The target was a phage gp6-like head-tail connector protein from Bacillaceae. Its binding site was a mostly helical surface on which exposed hydrophobic side chains lay among charged and polar ones.

Target sequence: MNFMAVDFTNTKFTDIDLDFVKHYLRIEPELTEDDIEITLIIDTAKGFVLEHTDMSLEELNETKSANIIYLRMISELYHNRTVTNGTQIDPIYSMLLKNVRKISL

Starting minibinder, 74 residues: MSIEKKIELLEWLYEKYGHEDPEAAAKADRLLEKYDNGEEVDPEEVEEVIADYNLKFLRENPEDMKEFDELVDS

Here is the predicted structure of the unmutated complex.
């Protein structure tokens, strides 16, 4: 059951937690060595999305486009280890997030 | 934003970048063909493909990003 079709239809911004992100990153659930780092990355990316979309959690939960940007940002932060090294988030994410409100709402 | 405008954005991206990534092009082509045939198109699915194109290609193309932003506002 690779796709959670009901979950994709009903997956909200606030439903994207550690377990969801580990699945997205193809990390086995029982491998927990990166859980603390991934949680930090999730918190960082969530704050960035909120800041740069100027959308409430309720508004974000009603859209899907923010989710794809958010997950891609998490993936890049994880694979580049950017958060733990202090490297800045790619400026493209701010630019894309500013358009989410216009496109989705 | 209307479905018609979202399709316009997707068409613009497809024309600019469709040959650069067969996977993205296949997704866009399917949605554009559905729309042209008068079939119901999920607006959120269009938005997801737009975001995917933007992430893959506009990062390296600041003039195209500016043009895309203008199209969003038009």
């Amino acid at each position: 059951m690779n796709f959670m079709a009901v979950d994709f239809t009903n997956t909200k911004f606030t439903d994207i937690d550690l377990d969801f992100v580990k699945h997205y990153l193809r990390i086995e659930p029982e491998l927990t060595e990166d859980d603390i780092e991934i949680t930090l990355i999730i918190d960082t990316a969530k704050g960035f999305v909120l800041e740069h979309t100027d959308m409430s959690l309720e508004e974000l939960n009603e859209t899907k486009s923010a989710n794809i940007i958010y997950l891609r940002m998490i993936s890049e932060l994880y694979h580049n280890r950017t958060v733990t090294n202090g490297t800045q988030i790619d400026p493209i994410y701010s630019m894309l997030l500013k358009n989410v409100r216009k496109i989705s709402l | 934003m209307s479905i018609e405008k979202k399709i316009e954005l997707l068409e613009w991206l497809y024309e600019k970048y469709g040959h650069e990534d067969p996977e993205a092009a296949a997704k866009a082509d399917r949605l554009l063909e559905k729309y042209d045939n008068g079939e119901e198109v999920d607006p959120e699915e269009v938005e997801e493909v737009i975001a995917d194109y933007n992430l893959k290609f506009l990062r390296e193309n600041p003039e195209d990003m500016k043009e895309f932003d203008e199209l969003v506002d038009s």

The target offered nonpolar surface at I68, I69, I92, Y93, M95, L96 and I103, positive charge at K64, R72 and K102, and hydrogen-bonding groups at N99 and S104. The starting binder met this site mainly with helices 3 and 4, assisted by its N-terminal end. Each candidate was made from the current lead, the best design up to that point, and compared with it. All structures and binding effects described here were predicted by computation, and none was measured experimentally.

## Candidate 1: A51V

The substitution A51V, in binder helix 3, left computed binding about the same. Alanine had only grazed target I68, whereas the larger valine packed against I68 and I69, and binder L55 gained contact with target I92. Elsewhere, binder L9 lost target I103, and binder E47 lost its hydrogen bond and packing with target S104. These losses may have offset the better local fit, and the starting design remained the current lead.

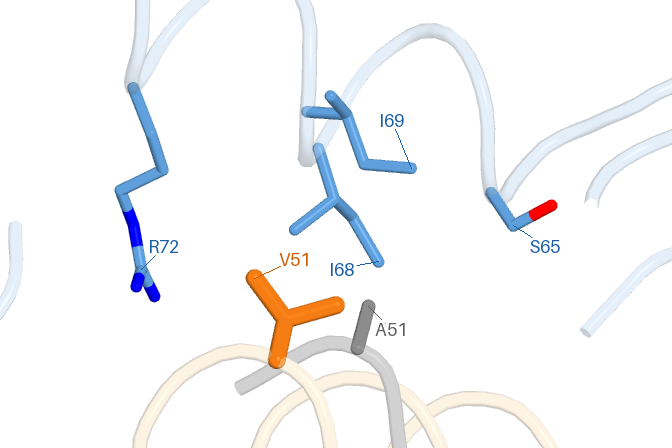
A51V beside target S65, I68, I69 and R72, with the old side chain in gray, the new one in orange and target residues in blue. In every panel, a dashed line is a polar contact in that particular model; the text counts only contacts that most of the models share.

## Candidate 2: M65Y

Computed binding hardly moved with M65Y in binder helix 4. Tyrosine lay against target I92 and M95, just as methionine had. This patch seemed to accept either a flexible thioether or an aromatic ring, and the substitution was not kept.

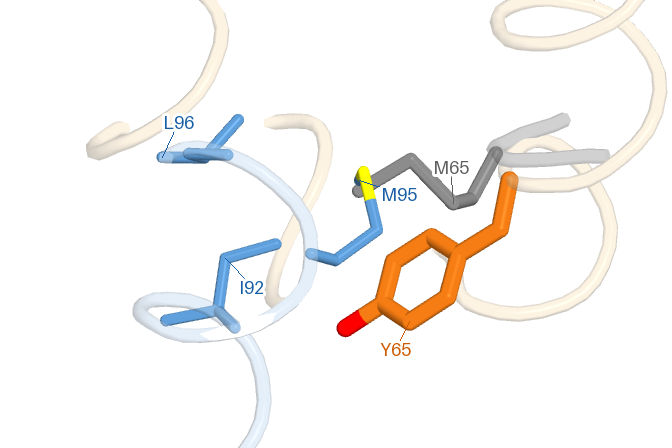
M65Y with target I92, M95 and L96.

## Candidate 3: E33A, K56D and R59M

Combining E33A in helix 2 with K56D and R59M in helix 3 sent computed binding down. Binder R59 had formed salt bridges with target E76 and D90, hydrogen-bonded to Y93 and rested on I92, while binder E33 and K56 had no consistent partners on the target. The candidate could not be placed reliably, so its new contacts were unknown. Although the arginine was the most conspicuous loss, this result alone could not assign the decline to any one substitution.

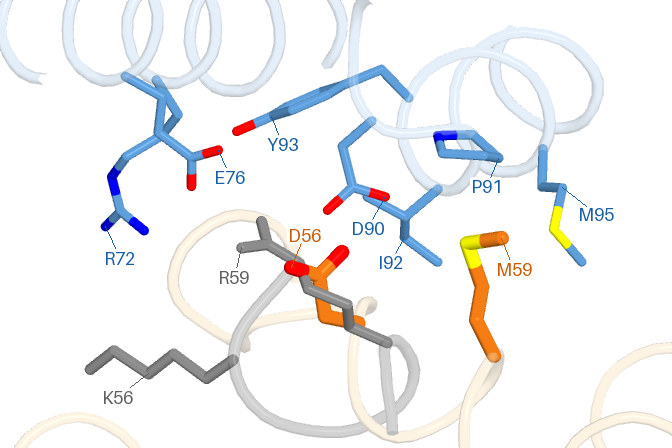
R59M and K56D overlaid on the earlier design's pose, near target R72, E76, D90, I92 and Y93.

## Candidate 4: L9G, L55P and F68E

With L9G, L55P and F68E, in helices 1, 3 and 4 respectively, computed binding fell steeply. Binder L9 had packed against target I103, binder L55 against target R72, Y93 and L96, and binder F68 had brushed target N99 and I103. No dependable bound arrangement emerged for the candidate. Glycine and proline both tend to destabilize helices, and glutamate put a charge in place of a nonpolar ring, so both fold and interface may have suffered.

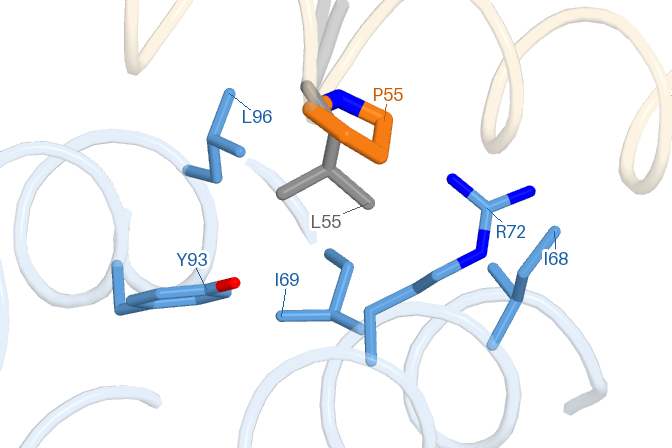
L55P overlaid on the earlier design's pose, among target I68, I69, R72, Y93 and L96.

## Candidate 5: M1D, E47T and L55Y

Computed binding went down when M1D, at the N-terminus, accompanied E47T and L55Y in helix 3. In the current lead, M1 lay on target K102 and I103, while E47 contacted target I103 and hydrogen-bonded to S104. The new complex was too uncertain to inspect. A charge at position 1, a shorter reach at 47 or a bulky ring at 55 could each have hurt, but their effects were not separated.

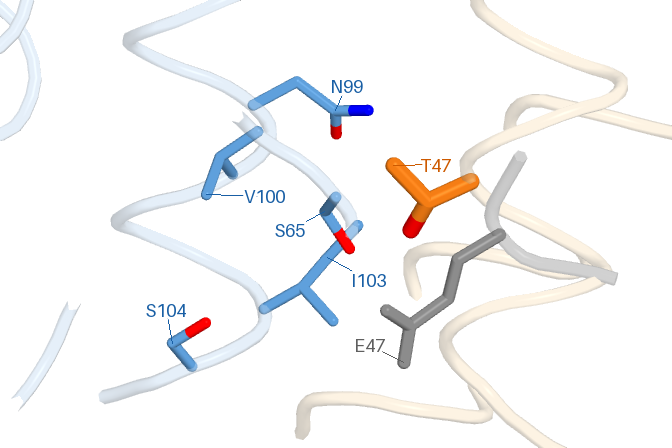
E47T with target S65, N99, V100, I103 and S104.

## Candidate 6: R59P

R59P in helix 3 made little difference to computed binding. Proline kept the contact with target I92 but gave up arginine's salt bridges and hydrogen bond. Binder A51 and L55 gained packing against target S65 and I68, respectively, while binder E47 lost its hydrogen bond to target S104, D52 its salt bridge to target R72, and L55 its contact with target Y93. The arginine's polar network apparently contributed little overall, perhaps because exposed ion pairs compete with water. Proline was not adopted.

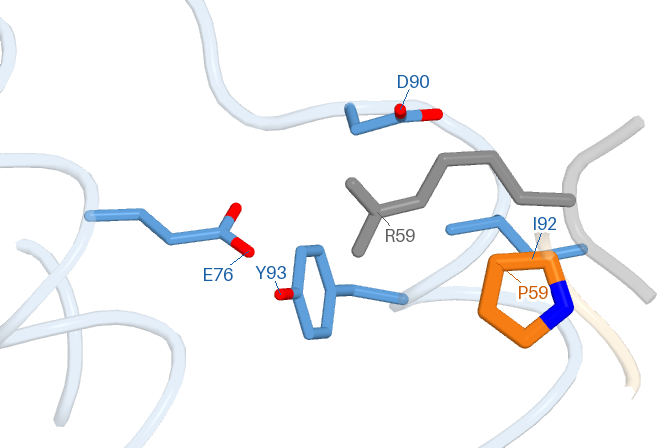
R59P with target E76, D90, I92 and Y93.

## Candidate 7: L55I

Exchanging leucine for its isomer through L55I left computed binding essentially level. The side chain still met target R72 and L96, but traded Y93 for I69. Moving the branch point seemed to redistribute the packing without improving it, and leucine stayed.

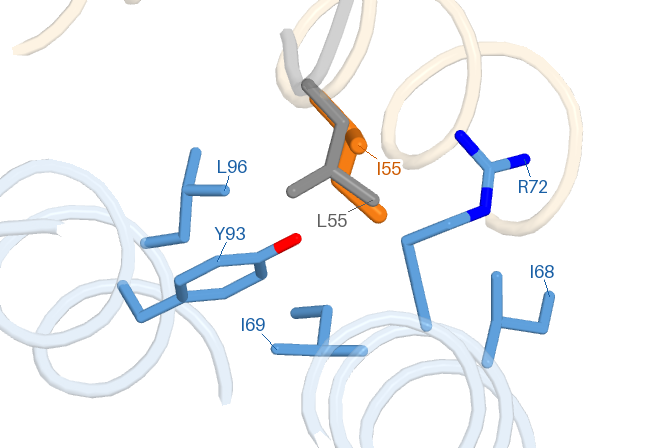
L55I among target I68, I69, R72, Y93 and L96.

## Candidate 8: I50M

Computed binding held steady after I50M in helix 3. Isoleucine had made no lasting target contact, and the longer methionine only just reached target I103. That residue also gained binder K6 as a packing partner while losing binder L9, an apparently even exchange that left the current lead in place.

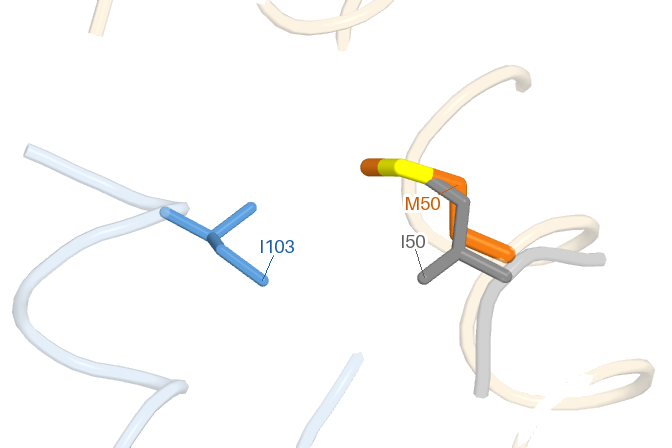
I50M beside target I103.

## Candidate 9: E48D

The substitution E48D, in helix 3, lowered computed binding. Glutamate had lain against target K64, but with aspartate the binder had no well-defined position on the target. Because the charge was conserved, the likely causes were the shorter reach of aspartate or its weaker preference for a helix.

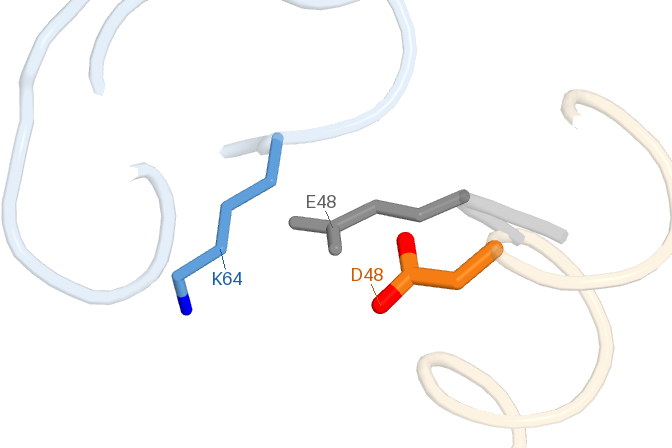
E48D beside target K64.

## Candidate 10: N54S

No appreciable change in computed binding followed N54S in helix 3. Asparagine had packed against target L96, which the smaller serine merely skimmed. The original contact therefore seemed to be worth little, and serine offered no reason to replace it.

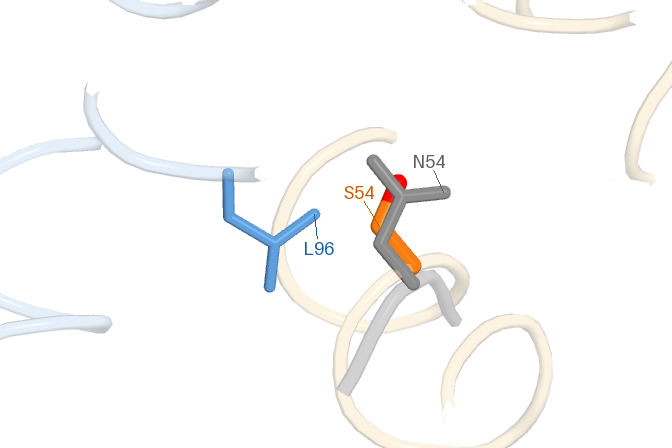
N54S beside target L96.

## Candidate 11: E44S

With E44S, early in helix 3, computed binding stayed about where it was. Serine preserved contact with target K64 but could not form glutamate's salt bridge. That ion pair, toward one end of the interface, appeared dispensable. The starting design was still the current lead.

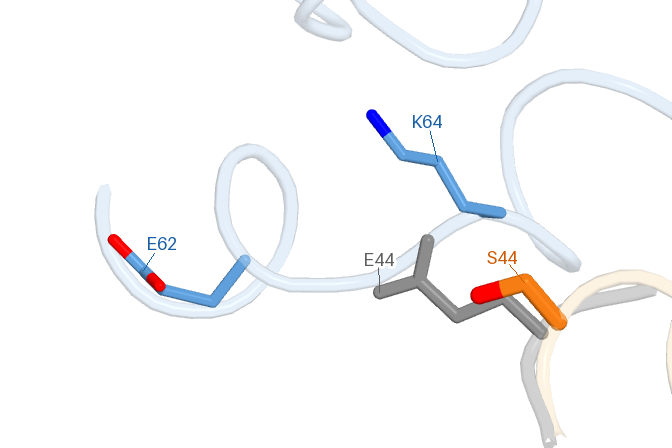
E44S with target E62 and K64.

## Candidate 12: R59M

Made on its own, R59M raised computed binding. Methionine gave up the salt bridges to target E76 and D90 and the hydrogen bond to Y93, and instead packed across I92, Y93 and L96. Binder K6 gained contact with target I103, and binder L55 with target I68. Meanwhile, binder E44 and E47 loosened from target K64 and I103, respectively, and binder D52 lost its salt bridge to target R72.

A flexible nonpolar chain probably suited this hydrophobic patch better than a charged one, and it covered more of the patch than proline had. This candidate became the current lead.

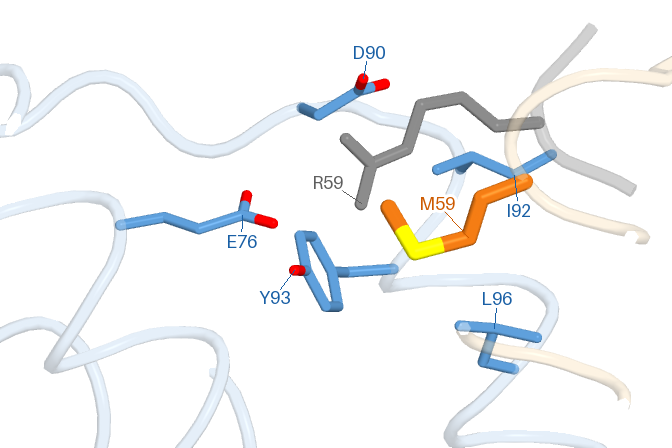
R59M with target E76, D90, I92, Y93 and L96.

## Candidate 13: L9M, E44R and A51P

Adding L9M, E44R and A51P drove computed binding far down. Binder L9 had rested on target I103, binder A51 on target S65, and binder E44 had lightly touched target E62, T63 and K64. The contacts that replaced these could not be established. Proline within helix 3 could have distorted the backbone, and arginine could have been repelled by target K64, but none of the substitutions was tested alone.

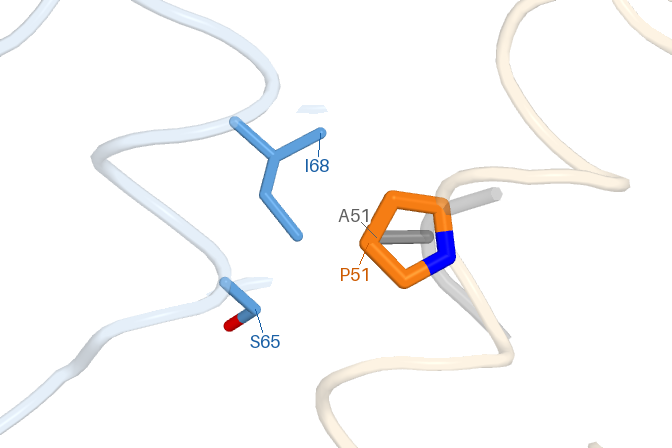
A51P overlaid on the earlier design's pose, beside target S65 and I68.

## Candidate 14: K56D

Computed binding dropped sharply when K56D alone was made in the current lead. The lysine, in helix 3, had no regular target partner, and the aspartate variant gave no trustworthy model of the complex. The contacts therefore did not explain the loss.

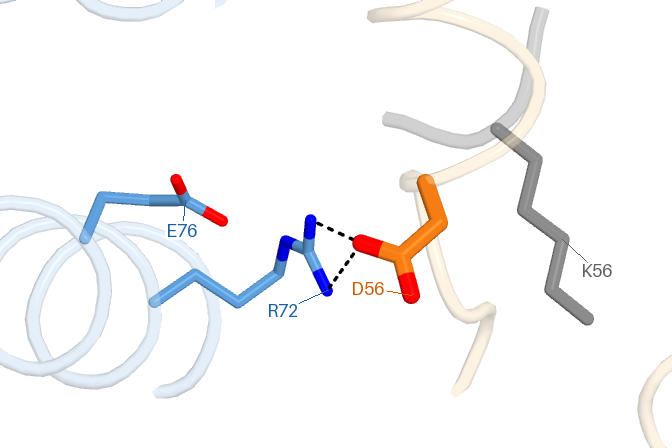
K56D with target R72 and E76.

## Candidate 15: D29E, N54Q and K56D

When K56D came together with D29E in helix 2 and N54Q in helix 3, computed binding went up. Binder D56 formed a salt bridge with target R72, a pairing unavailable to lysine. Binder Q54 kept asparagine's contact with target L96, which binder L55 now also packed against, while binder V72 lost contact with target N99. Position 29 had no steady target contact before or after.

Since K56D alone had been strongly unfavorable, its effect evidently depended on one or both companions. Glutamine and glutamate favor helices more than asparagine and aspartate do, and may have compensated for the new aspartate. All three substitutions joined R59M in the current lead.

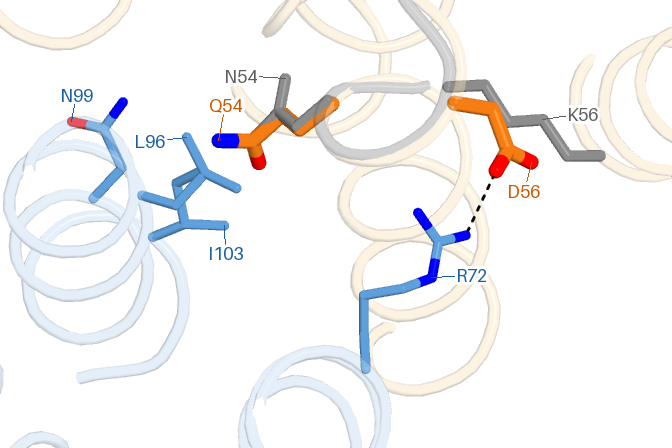
N54Q and K56D with target R72, L96, N99 and I103.

## Candidate 16: D69Q

The substitution D69Q, in helix 4, produced a large rise in computed binding. Both aspartate and glutamine hydrogen-bonded to target N99, so the direct partner was unchanged. The gains appeared elsewhere, as binder I50 settled against target I103, binder A51 against target I68, and binder F68 against target N99. The longer, neutral amide may have maintained the hydrogen bond at a lower cost in shedding water, while letting helices 3 and 4 seat more closely. D69Q was carried forward.

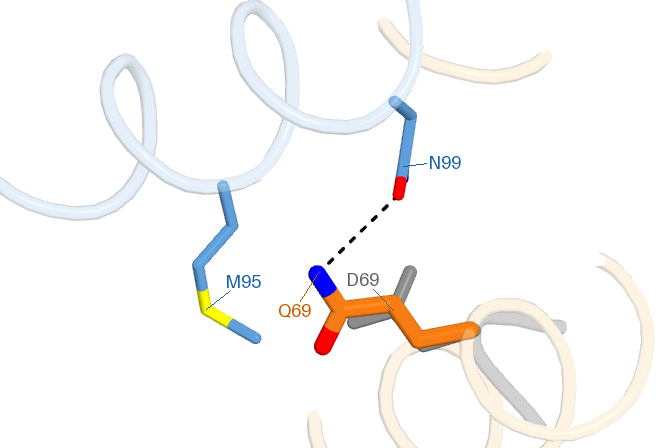
D69Q with target M95 and N99.

## Candidate 17: D52E, Q54I and D56M

Together, D52E, Q54I and D56M in helix 3 brought computed binding down by a wide margin. Binder I54 still met target L96 but could not make the hydrogen bond to N99 that Q54 made in the current lead. Binder M56 lost the salt bridge to target R72 and found no stable partner. The binder also sat differently, with position 52 grazing target I103 instead of I68. The lost polar links may have helped to orient it, although the individual effects remained unresolved.

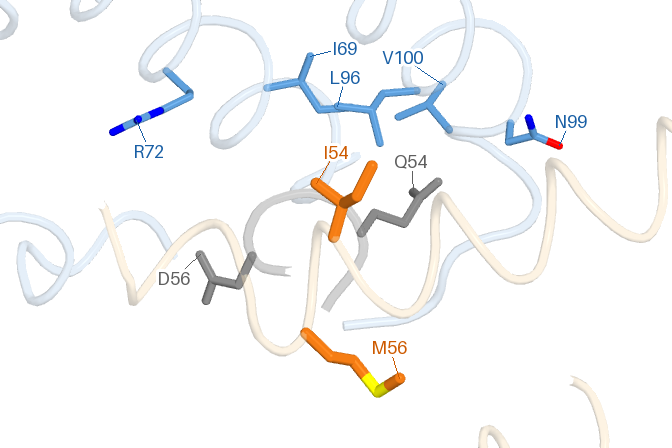
Q54I and D56M with target I69, R72, L96, N99 and V100.

## What the target wanted from a binder

The best design was candidate 16, which carried D29E, N54Q, K56D, R59M and D69Q. Its computed binding was far above that of the starting design, and its interface was predicted with confidence.

Final sequence: MSIEKKIELLEWLYEKYGHEDPEAAAKAERLLEKYDNGEEVDPEEVEEVIADYQLDFLMENPEDMKEFQELVDS

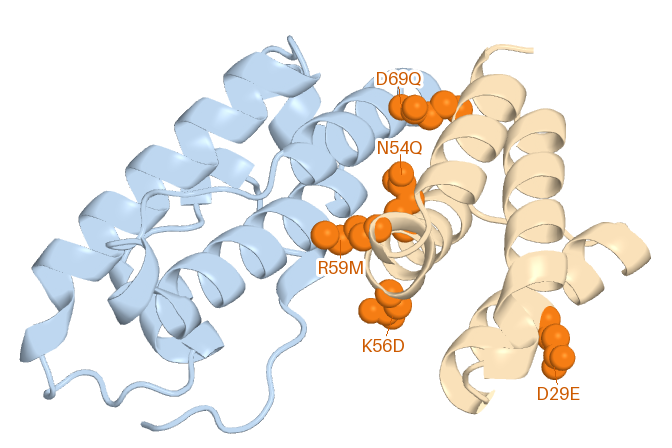
The whole final complex, with the target in pale blue, the binder in pale orange and the side chains that differ from the start as orange spheres.

The predictions favored a nonpolar center built on binder helices 3 and 4. Methionine suited position 59, where it covered target I92, Y93 and L96. Binder L55 lay against target I68, I69, R72 and L96, and binder A51 and M65 extended the packing on either side. In the starting design, isoleucine at 55, valine at 51 and tyrosine at 65 were each tolerated without benefit. Binder M1, K6, L9, I50, F68 and V72 formed another, largely hydrophobic cluster around target I103.

Around this packing, the predictions favored polar side chains of suitable length. Glutamine at binder position 69, facing target N99, gave the largest isolated gain, and glutamate was preferred to aspartate at 48, beside target K64. Binder Q54 and D56 engaged target N99 and R72, but were supported only as a set with E29. Binder E47 and D73 added links to target S104 and K102, neither of them tested alone.

The predictions argued against shortening E48, introducing D56 without its companions, or changing positions 52, 54 and 56 together at the expense of their polar links. They also disfavored the combinations that put proline at 51 or 55, or charge in place of M1 or F68. A modelled salt bridge was not in itself a reason to keep a residue: those of binder E44 and R59 could be given up without lowering computed binding.